Client: The surface my binder covers is formed by helices, a long loop and a little strand on an antibiotic biosynthesis monooxygenase family protein from Acetobacter sp.

The target sequence is: MFVVMNRFKVIPDREQAFRSRWLDREITLKGVPGFMSIRFMKEDSHADHVPYASETQWVSRTAYENWRVSDAFRSAHKDVGTGEPLTLEKRETRFYDILKTVE

My starting design, an 80-residue minibinder, is: SYKKFSKKFKKLIDELEKLLDNSKDDELDDKKALEILDEMLNEPPNEGMQDYFDIVDSPLLSPSKKKKILKELISIVKSQ

Predicted structure:
């Protein structure tokens, strides 16, 4: 199983706009081949930004990579045209292979 | 909207459009396209532009498909 972590440094006055954009994206992940789960998370605030993270779990890296280039992905991410910055810098992405799960 | 984008961002959209128009439908200068997108994602930071950068950087798509996707991006931006 494969995990993708995205981290965002959200501008303090723009949290609501950022959260609103994410709500629309979560719905579109239902039914995507190999998608397992998503967690959208807020960390404790810092002085100059509000740290957010998303965690998505996939059956494989290939399933994630196929989604990233799919028509379904672009349809859900069509808000590129706003021009309004919501974060201080570009997102940080890290990839993980799940070695063990304990429940 | 497109009216809210910086003058530099609008120039980069025009450069991208010219890049797409000046090559055959099944050809794309991926390196030049990525350079333009990299500048756009910093004018100002834009998650959506980062997504398009990742799509063009992907080995999973043909040049023809990448061009279609980039033409779609230009259309979306200009219609805003």
């Amino acid at each position: 199983m494969f995990v993708v972590m995205n981290r965002f440094k959200v501008i303090p006055d723009r949290e609501q706009a950022f959260r609103s954009r994410w709500l629309d994206r979560e719905i579109t992940l239902k039914g995507v081949p190999g998608f397992m789960s998503i967690r959208f998370m807020k960390e404790d605030s810092h002085a100059d930004h509000v740290p957010y993270a998303s965690e998505t779990q996939w059956v494989s890296r290939t399933a994630y990579e196929n989604w990233r280039v799919s028509d379904a992905f672009r349809s859900a991410h069509k808000d590129v045209g706003t021009g309004e910055p919501l974060t201080l810098e570009k997102r940080e992405t890290r990839f993980y292979d799940i070695l063990k799960t304990v429940e | 909207s497109y009216k809210k984008f910086s003058k530099k961002f609008k120039k980069l959209i025009d450069e991208l459009e010219k890049l797409l128009d000046n090559s055959k439908d099944d050809e794309l200068d991926d390196k030049k396209a990525l350079e333009i997108l990299d500048e756009m994602l910093n004018e100002p930071p834009n998650e959506g532009m980062q997504d398009y950068f990742d799509i063009v950087d992907s080995p999973l798509l043909s040049p023809s498909k990448k061009k279609k996707i980039l033409k779609e991006l230009i259309s979306i931006v200009k219609s805003q």

Consultant: Every structure and binding effect I describe is predicted, and none is measured. Each round mutates the best binder so far, the current lead.

Client: Round 1 is F5W, Q50N and E72R. Binder F5 rests on target G81 and T82, Q50 lies against target K90 and R91 and hydrogen-bonds to the R91 backbone, and E72 pairs with target R74. Is this worth synthesizing for tighter binding?

Consultant: No, it is predicted to bind far worse, with no reliable placement on the target. Arginine facing target R74 could repel, and asparagine may be too short for the backbone bond, but the effects cannot be separated.

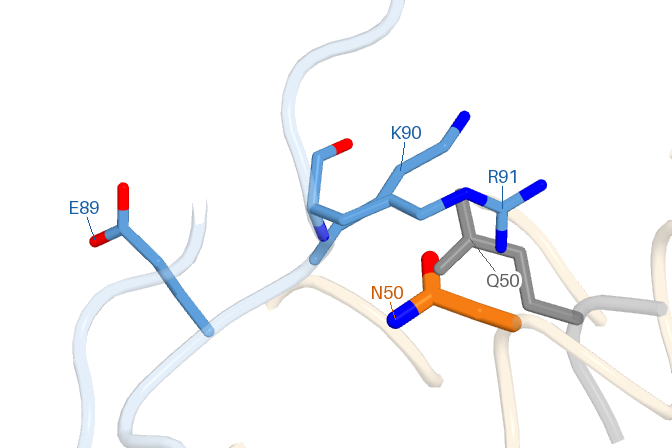
Q50N near target E89, K90 and R91, with the old side chain gray, the new one orange and target residues blue. Dashes in these pictures mark polar contacts in a single prediction; some don't hold up in repeat predictions, and the text doesn't count them.

Client: Round 2 is Q50A, Y52F and L73Y. Binder Q50 holds the target R91 backbone, while Y52 and L73 touch target V80. How would you classify the effect?

Consultant: Predicted binding is greatly decreased, and the docking is uncertain. Alanine cannot make glutamine's hydrogen bond, and tyrosine may crowd target V80. The starting design remains the current lead.

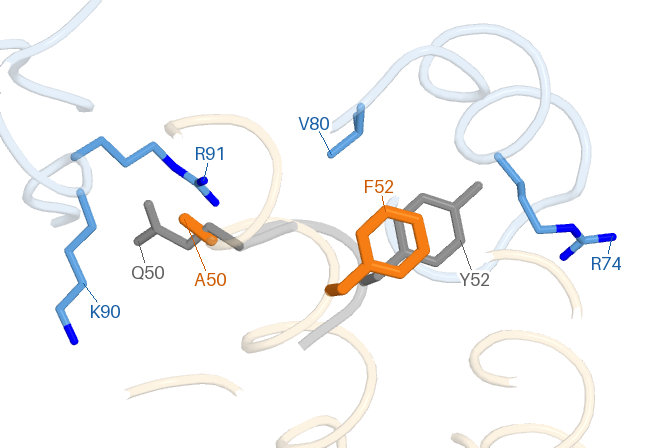
Q50A and Y52F with target R74, V80, K90 and R91.

Client: Round 3 is F5M and P44H. Binder F5 contacts target G81 and T82, and P44 sits on target P85. Are they likely to hurt?

Consultant: No, they should help, and both join the current lead. H44 still meets target P85, adds T82, and hydrogen-bonds to the G81 and G83 backbone, while M5 touches T82. Elsewhere, binder D38 pairs with target K90. Histidine plausibly suits this exposed backbone because it offers hydrogen bonds that proline's ring cannot, though M5 may contribute.

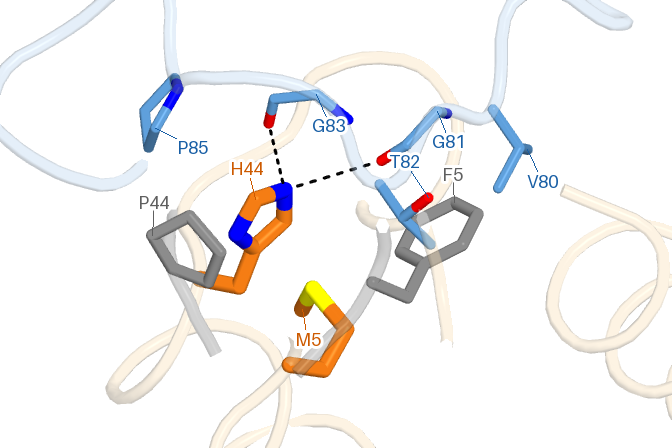
P44H and F5M beside target G81, T82, G83 and P85.

Client: Round 4 is P45K. Binder P45 lies against target P85 and E89. How does it compare with the current lead?

Consultant: It probably underperforms. K45 only grazes target P85 and L88, and binder H44 loses its bond to target G81. Proline's rigidity may hold this binder loop in shape.

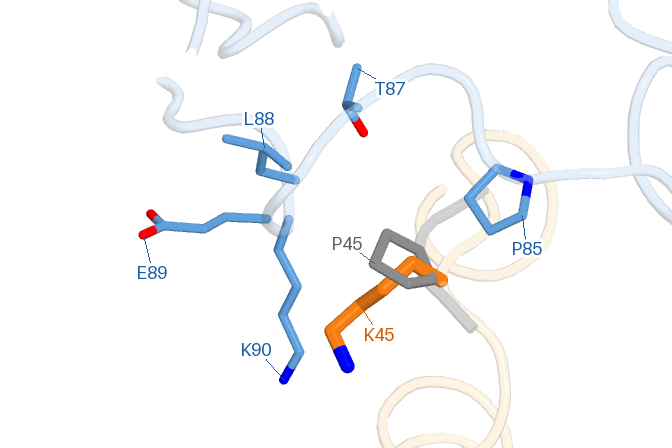
P45K near target P85, L88 and E89.

Client: Round 5 is S1L, Y2E and N46L. Binder S1 and Y2 hydrogen-bond through their backbones to target T82, and N46 bonds to the target G81 backbone. Are these worth keeping?

Consultant: No, predicted binding declines. L1 hardly reaches target T82, E2 has no stable contact, and L46 rests on target G81 and P85 without bonding. Losing hydrogen bonds to this loop is the likely cost.

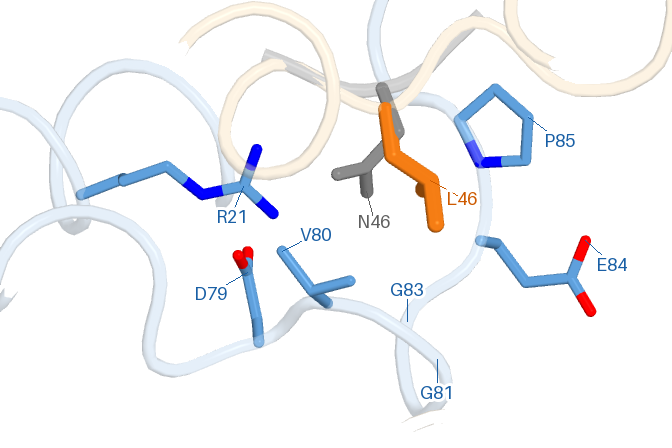
N46L near target R21, G81 and P85.

Client: Round 6 is D57K. Binder D57 has no lasting target contact. What is the impact?

Consultant: Predicted binding strength increases, so K57 is carried forward. It has no lasting contact either. Binder I55 and L60 gain contacts with target V69 and N66 respectively, while binder D54 loses its salt bridge to target R91. These shifts do not clearly explain the gain.

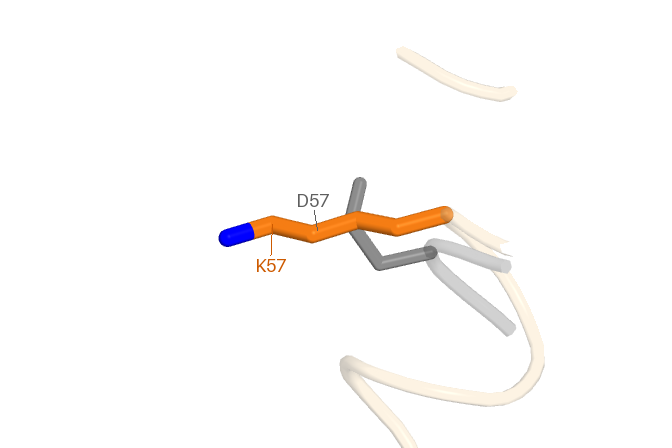
D57K, with no target residue close enough to draw.

Client: Round 7 is E47K and K65R. Binder E47 touches target F8, pairs with R25 and bonds through its backbone to R91. Binder K65 pairs with target D71, close to R74. Would you synthesize this one?

Consultant: No, it probably binds far worse, and no dependable complex emerges. K65R preserves charge, so I suspect E47K more, since it puts a positive group among target arginines.

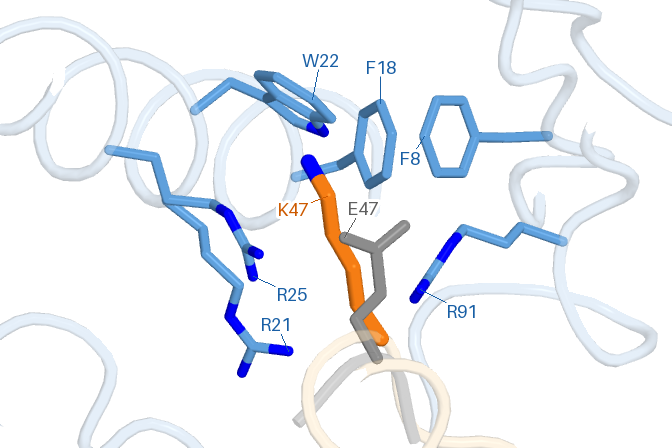
E47K laid onto the earlier design's pose, near target F8, R21, R25 and R91.

Client: Round 8 is G48V, D51A and K65S. Binder G48 brushes target D79 and V80, D51 pairs with target R25, R68 and R91 and touches F73, and K65 pairs with target D71. Is binding increased, decreased or unchanged?

Consultant: Sharply decreased in the prediction, with no trustworthy pose. Alanine and serine cannot form those salt bridges, and valine needs more room than glycine. Any of these could matter.

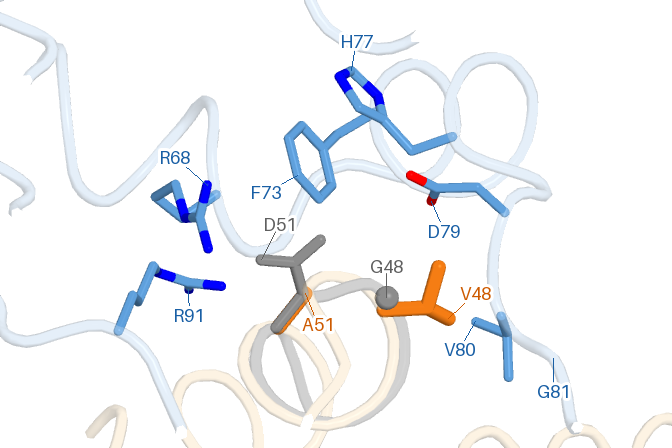
D51A and G48V laid onto the earlier design's pose, near target R68, F73, V80 and R91.

Client: Round 9 is K71R. Binder K71 makes no consistent target contact. Does that harm the interaction?

Consultant: No, it probably stays the same. Arginine also stays clear of the target and keeps the charge, which would explain it. The current lead retains lysine.

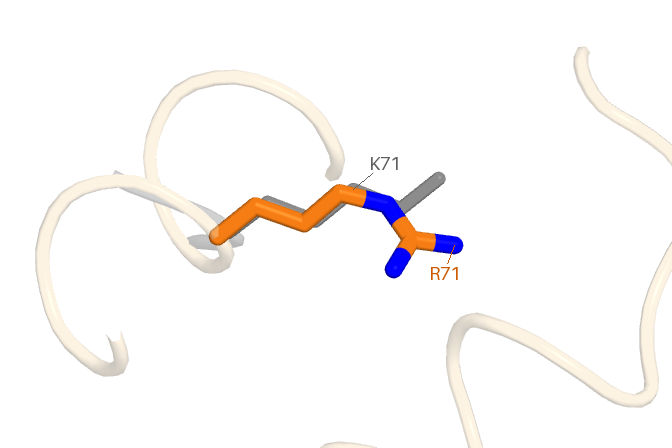
K71R, with no target residue near enough to show.

Client: Round 10 is Y2H. The backbone of binder Y2 bonds to target T82. How does it fare against the current lead?

Consultant: It probably falls short. H2 makes no stable contact, although binder F9 now touches target T82. Since the lost bond comes from the backbone, tyrosine may help indirectly by positioning the binder's N-terminus.

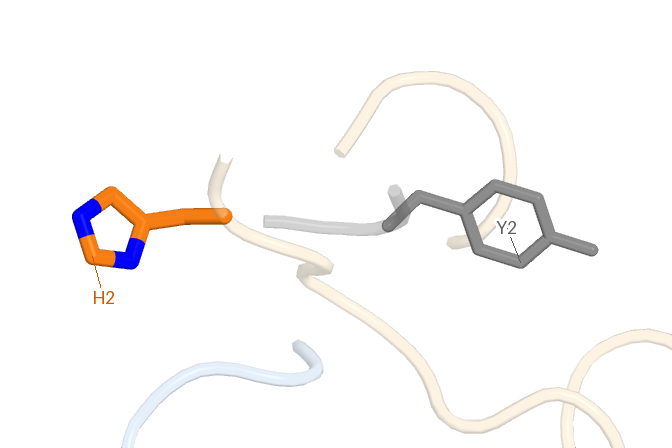
Y2H with the old binder laid onto the new pose and no target residue close enough to draw.

Client: Round 11 is P45S, M49Y and I76V. Binder P45 contacts target P85 and E89, M49 skims target V80, and I76 rests against it. Should I adopt them?

Consultant: No, predicted binding declines steeply. Y49 gains packing on target V80 and a bond to the G81 backbone, but S45 keeps only P85, and V76 scarcely reaches V80. A looser binder loop would fit the P45K result, though serine is not isolated here.

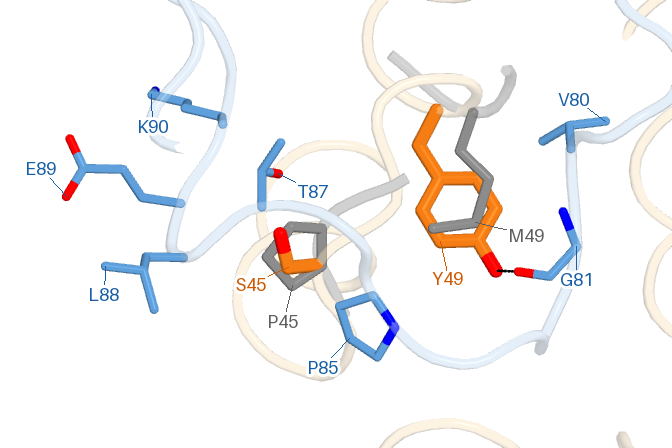
P45S and M49Y near target V80, G81, P85 and E89.

Client: Round 12 is N46D, M49I and I55M. Binder N46 bonds to the backbone of target D79 and G81, M49 skims target V80, and I55 touches target V69. What happens to binding strength?

Consultant: It is predicted to increase, and all three enter the current lead. D46 keeps the G81 bond and adds a salt bridge to target R21. M55 settles against target F73 and R74, while I49 remains marginal. Binder D54 regains target R91, although Y2, M5 and H44 lose contacts with target T82. The added charge pair and methionine's flexible reach are both plausible causes.

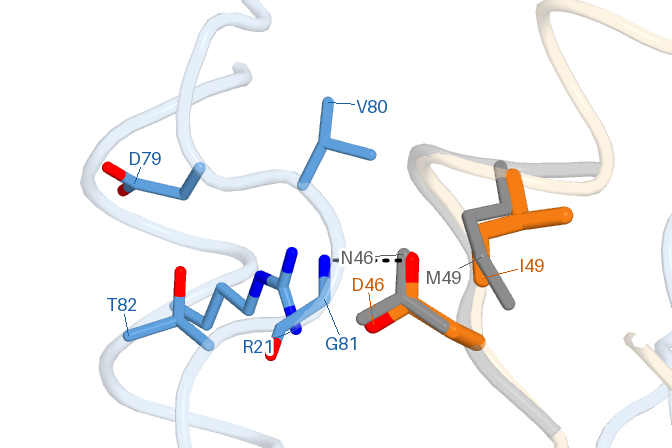
N46D and M49I near target R21, V80 and G81.

Client: Round 13 is D54E, S58T and L73V. Binder D54 pairs with target R68 and R91, S58 brushes target V69, and L73 rests on target V80. Is this worth making?

Consultant: No, it probably binds much worse. E54 keeps its salt bridges and T58 packs against target V69, but V73 hardly reaches target V80. Binder K65 and E72 lose their pairings with target D71 and R74, suggesting that the binder's fourth helix sits less well.

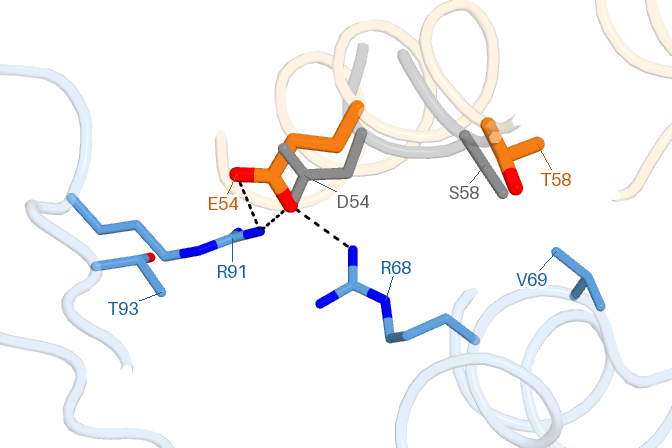
D54E and S58T near target R68, V69 and R91.

Client: Round 14 is D46N and E47Y. Binder D46 pairs with target R21, and E47 pairs with target R25 and touches F8. Which way does binding go?

Consultant: The prediction is a decrease. N46 bonds to the target V80 and G81 backbone, and Y47 contacts target F8, R21, R25 and R91. Neither is charged, however, and the broader contact apparently fails to replace their salt bridges.

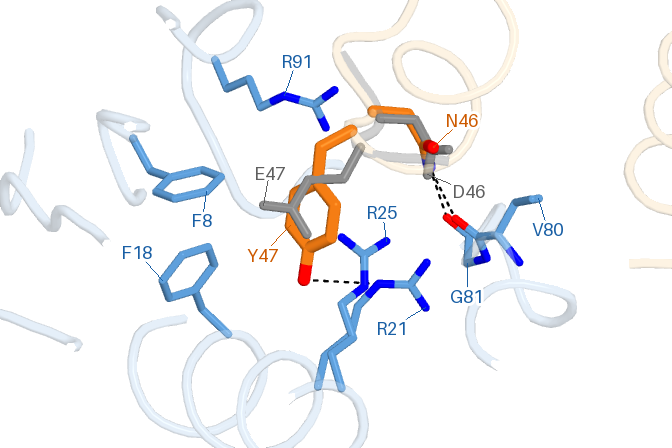
E47Y and D46N with target F8, R21, R25 and G81.

Client: Round 15 is H44P, D51E and I76N. Binder H44 bonds to the target G83 backbone and touches E84 and P85, D51 pairs with target R68 and R91, and I76 grazes target K78 and V80. Will these hurt?

Consultant: Yes, they likely hurt a great deal. P44 cannot make the hydrogen bond, and N76 stays peripheral. E51 keeps its salt bridges, but binder E47 loses its hold on target F8 and R91. The longer acid or the restored proline may displace this stretch.

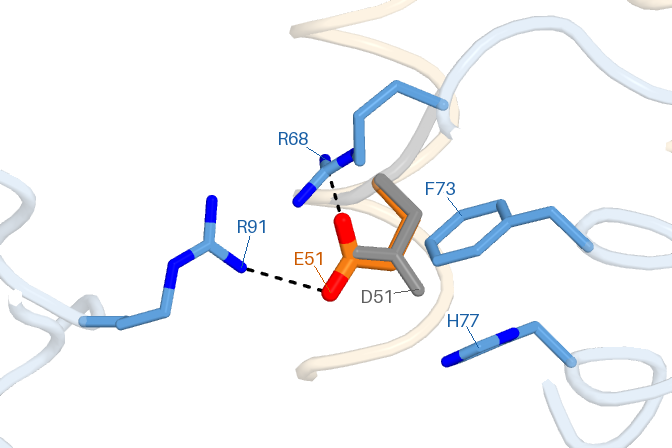
D51E among target R68, F73, H77 and R91.

Client: Round 16 is D51N, L60H and K65Y. Binder D51 pairs with target R68 and R91, L60 lies on target E65 and V69, and K65 pairs with target D71. How does this compare?

Consultant: It probably underperforms the current lead by a wide margin. N51 and Y65 reach the same partners through neutral hydrogen bonds, and H60 only brushes target E65. Weaker charge attraction and lost leucine packing could both contribute.

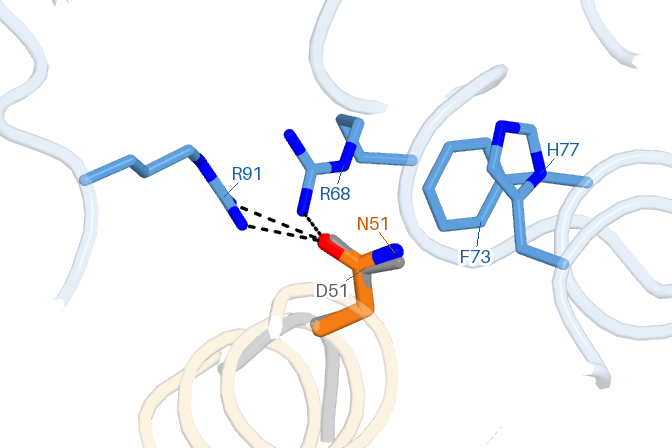
D51N with target R68, F73 and R91.

Client: Round 17 is L41M, D54W and L61H. Binder L41 grazes target K90, D54 pairs with target R68 and R91, and L61 touches target V69. Are they worth adopting?

Consultant: No, modelled binding drops sharply. M41 packs against target K90 and H61 keeps V69, but W54 makes little contact with the arginines. Removing that acid is the likeliest cause, though it is not tested alone.

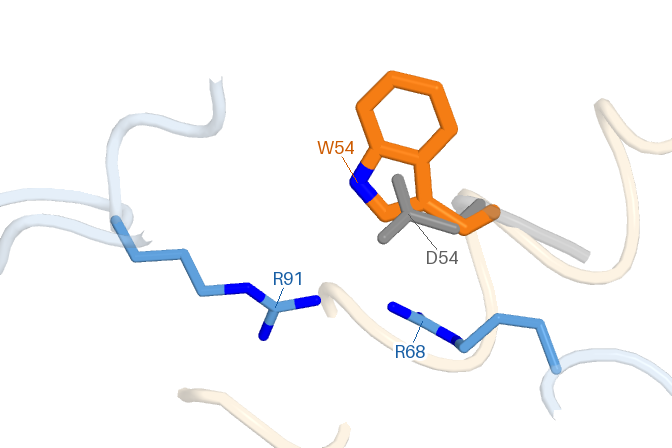
D54W beside target R68 and R91.

Client: Round 18 is D54E alone, again replacing the binder aspartate paired with target R68 and R91. What is the impact?

Consultant: Predicted binding strength is essentially unaffected, so the current lead stands. E54 keeps both partners, suggesting that charge matters more than length here. That points to S58T, L73V or the combination of mutations as the problem in round 13.

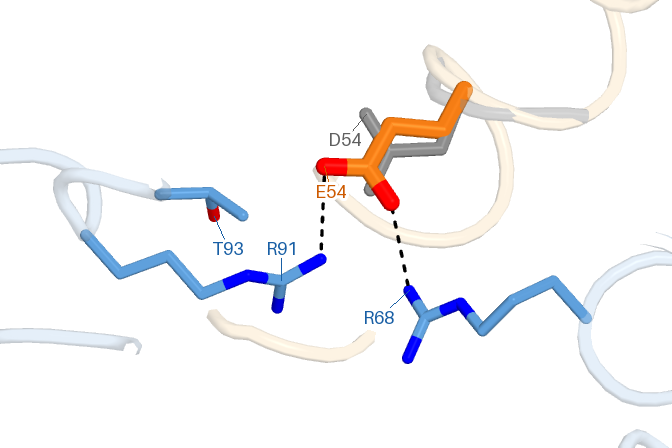
D54E near target R68, R91 and T93.

Client: Which design is best overall?

Consultant: The round 12 design, carrying F5M, P44H, N46D, M49I, I55M and D57K. It is predicted to bind far better than the start, with a confidently modelled interface.

Its sequence is: SYKKMSKKFKKLIDELEKLLDNSKDDELDDKKALEILDEMLNEHPDEGIQDYFDMVKSPLLSPSKKKKILKELISIVKSQ

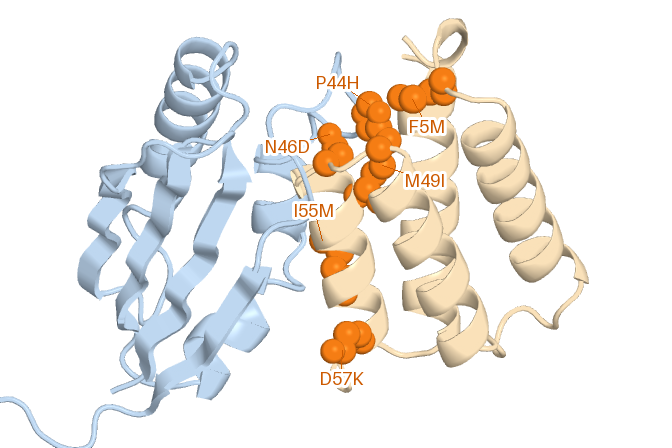
The final complex, with the target pale blue, the binder pale orange and side chains that differ from the start as orange spheres.

Client: What does this target want from a binder?

Consultant: The predictions chiefly favor acids facing its arginines: binder D46 at target R21, E47 at R25, and D51 and D54 at R68 and R91. Glutamate also serves at binder position 54, but no variant with it at 51 does well. Around the edges, the favored design pairs binder D38, K65 and E72 with target K90, D71 and R74 respectively.

Along the target's long loop, they favor hydrogen-bonding side chains at binder H44, D46 and Q50, with a rigid P45. Nonpolar side chains complete the fit: binder M55 on target F73 and R74, L60 and L61 on V69, and L73 on V80. Lysine at binder position 57 is favored for reasons the contacts leave unclear.

They argue against neutralizing or reversing the interface charges, replacing binder P45, or shortening Q50 or L73. Most of those warnings rest on combined mutations, so they are firmer as a pattern than at any single position.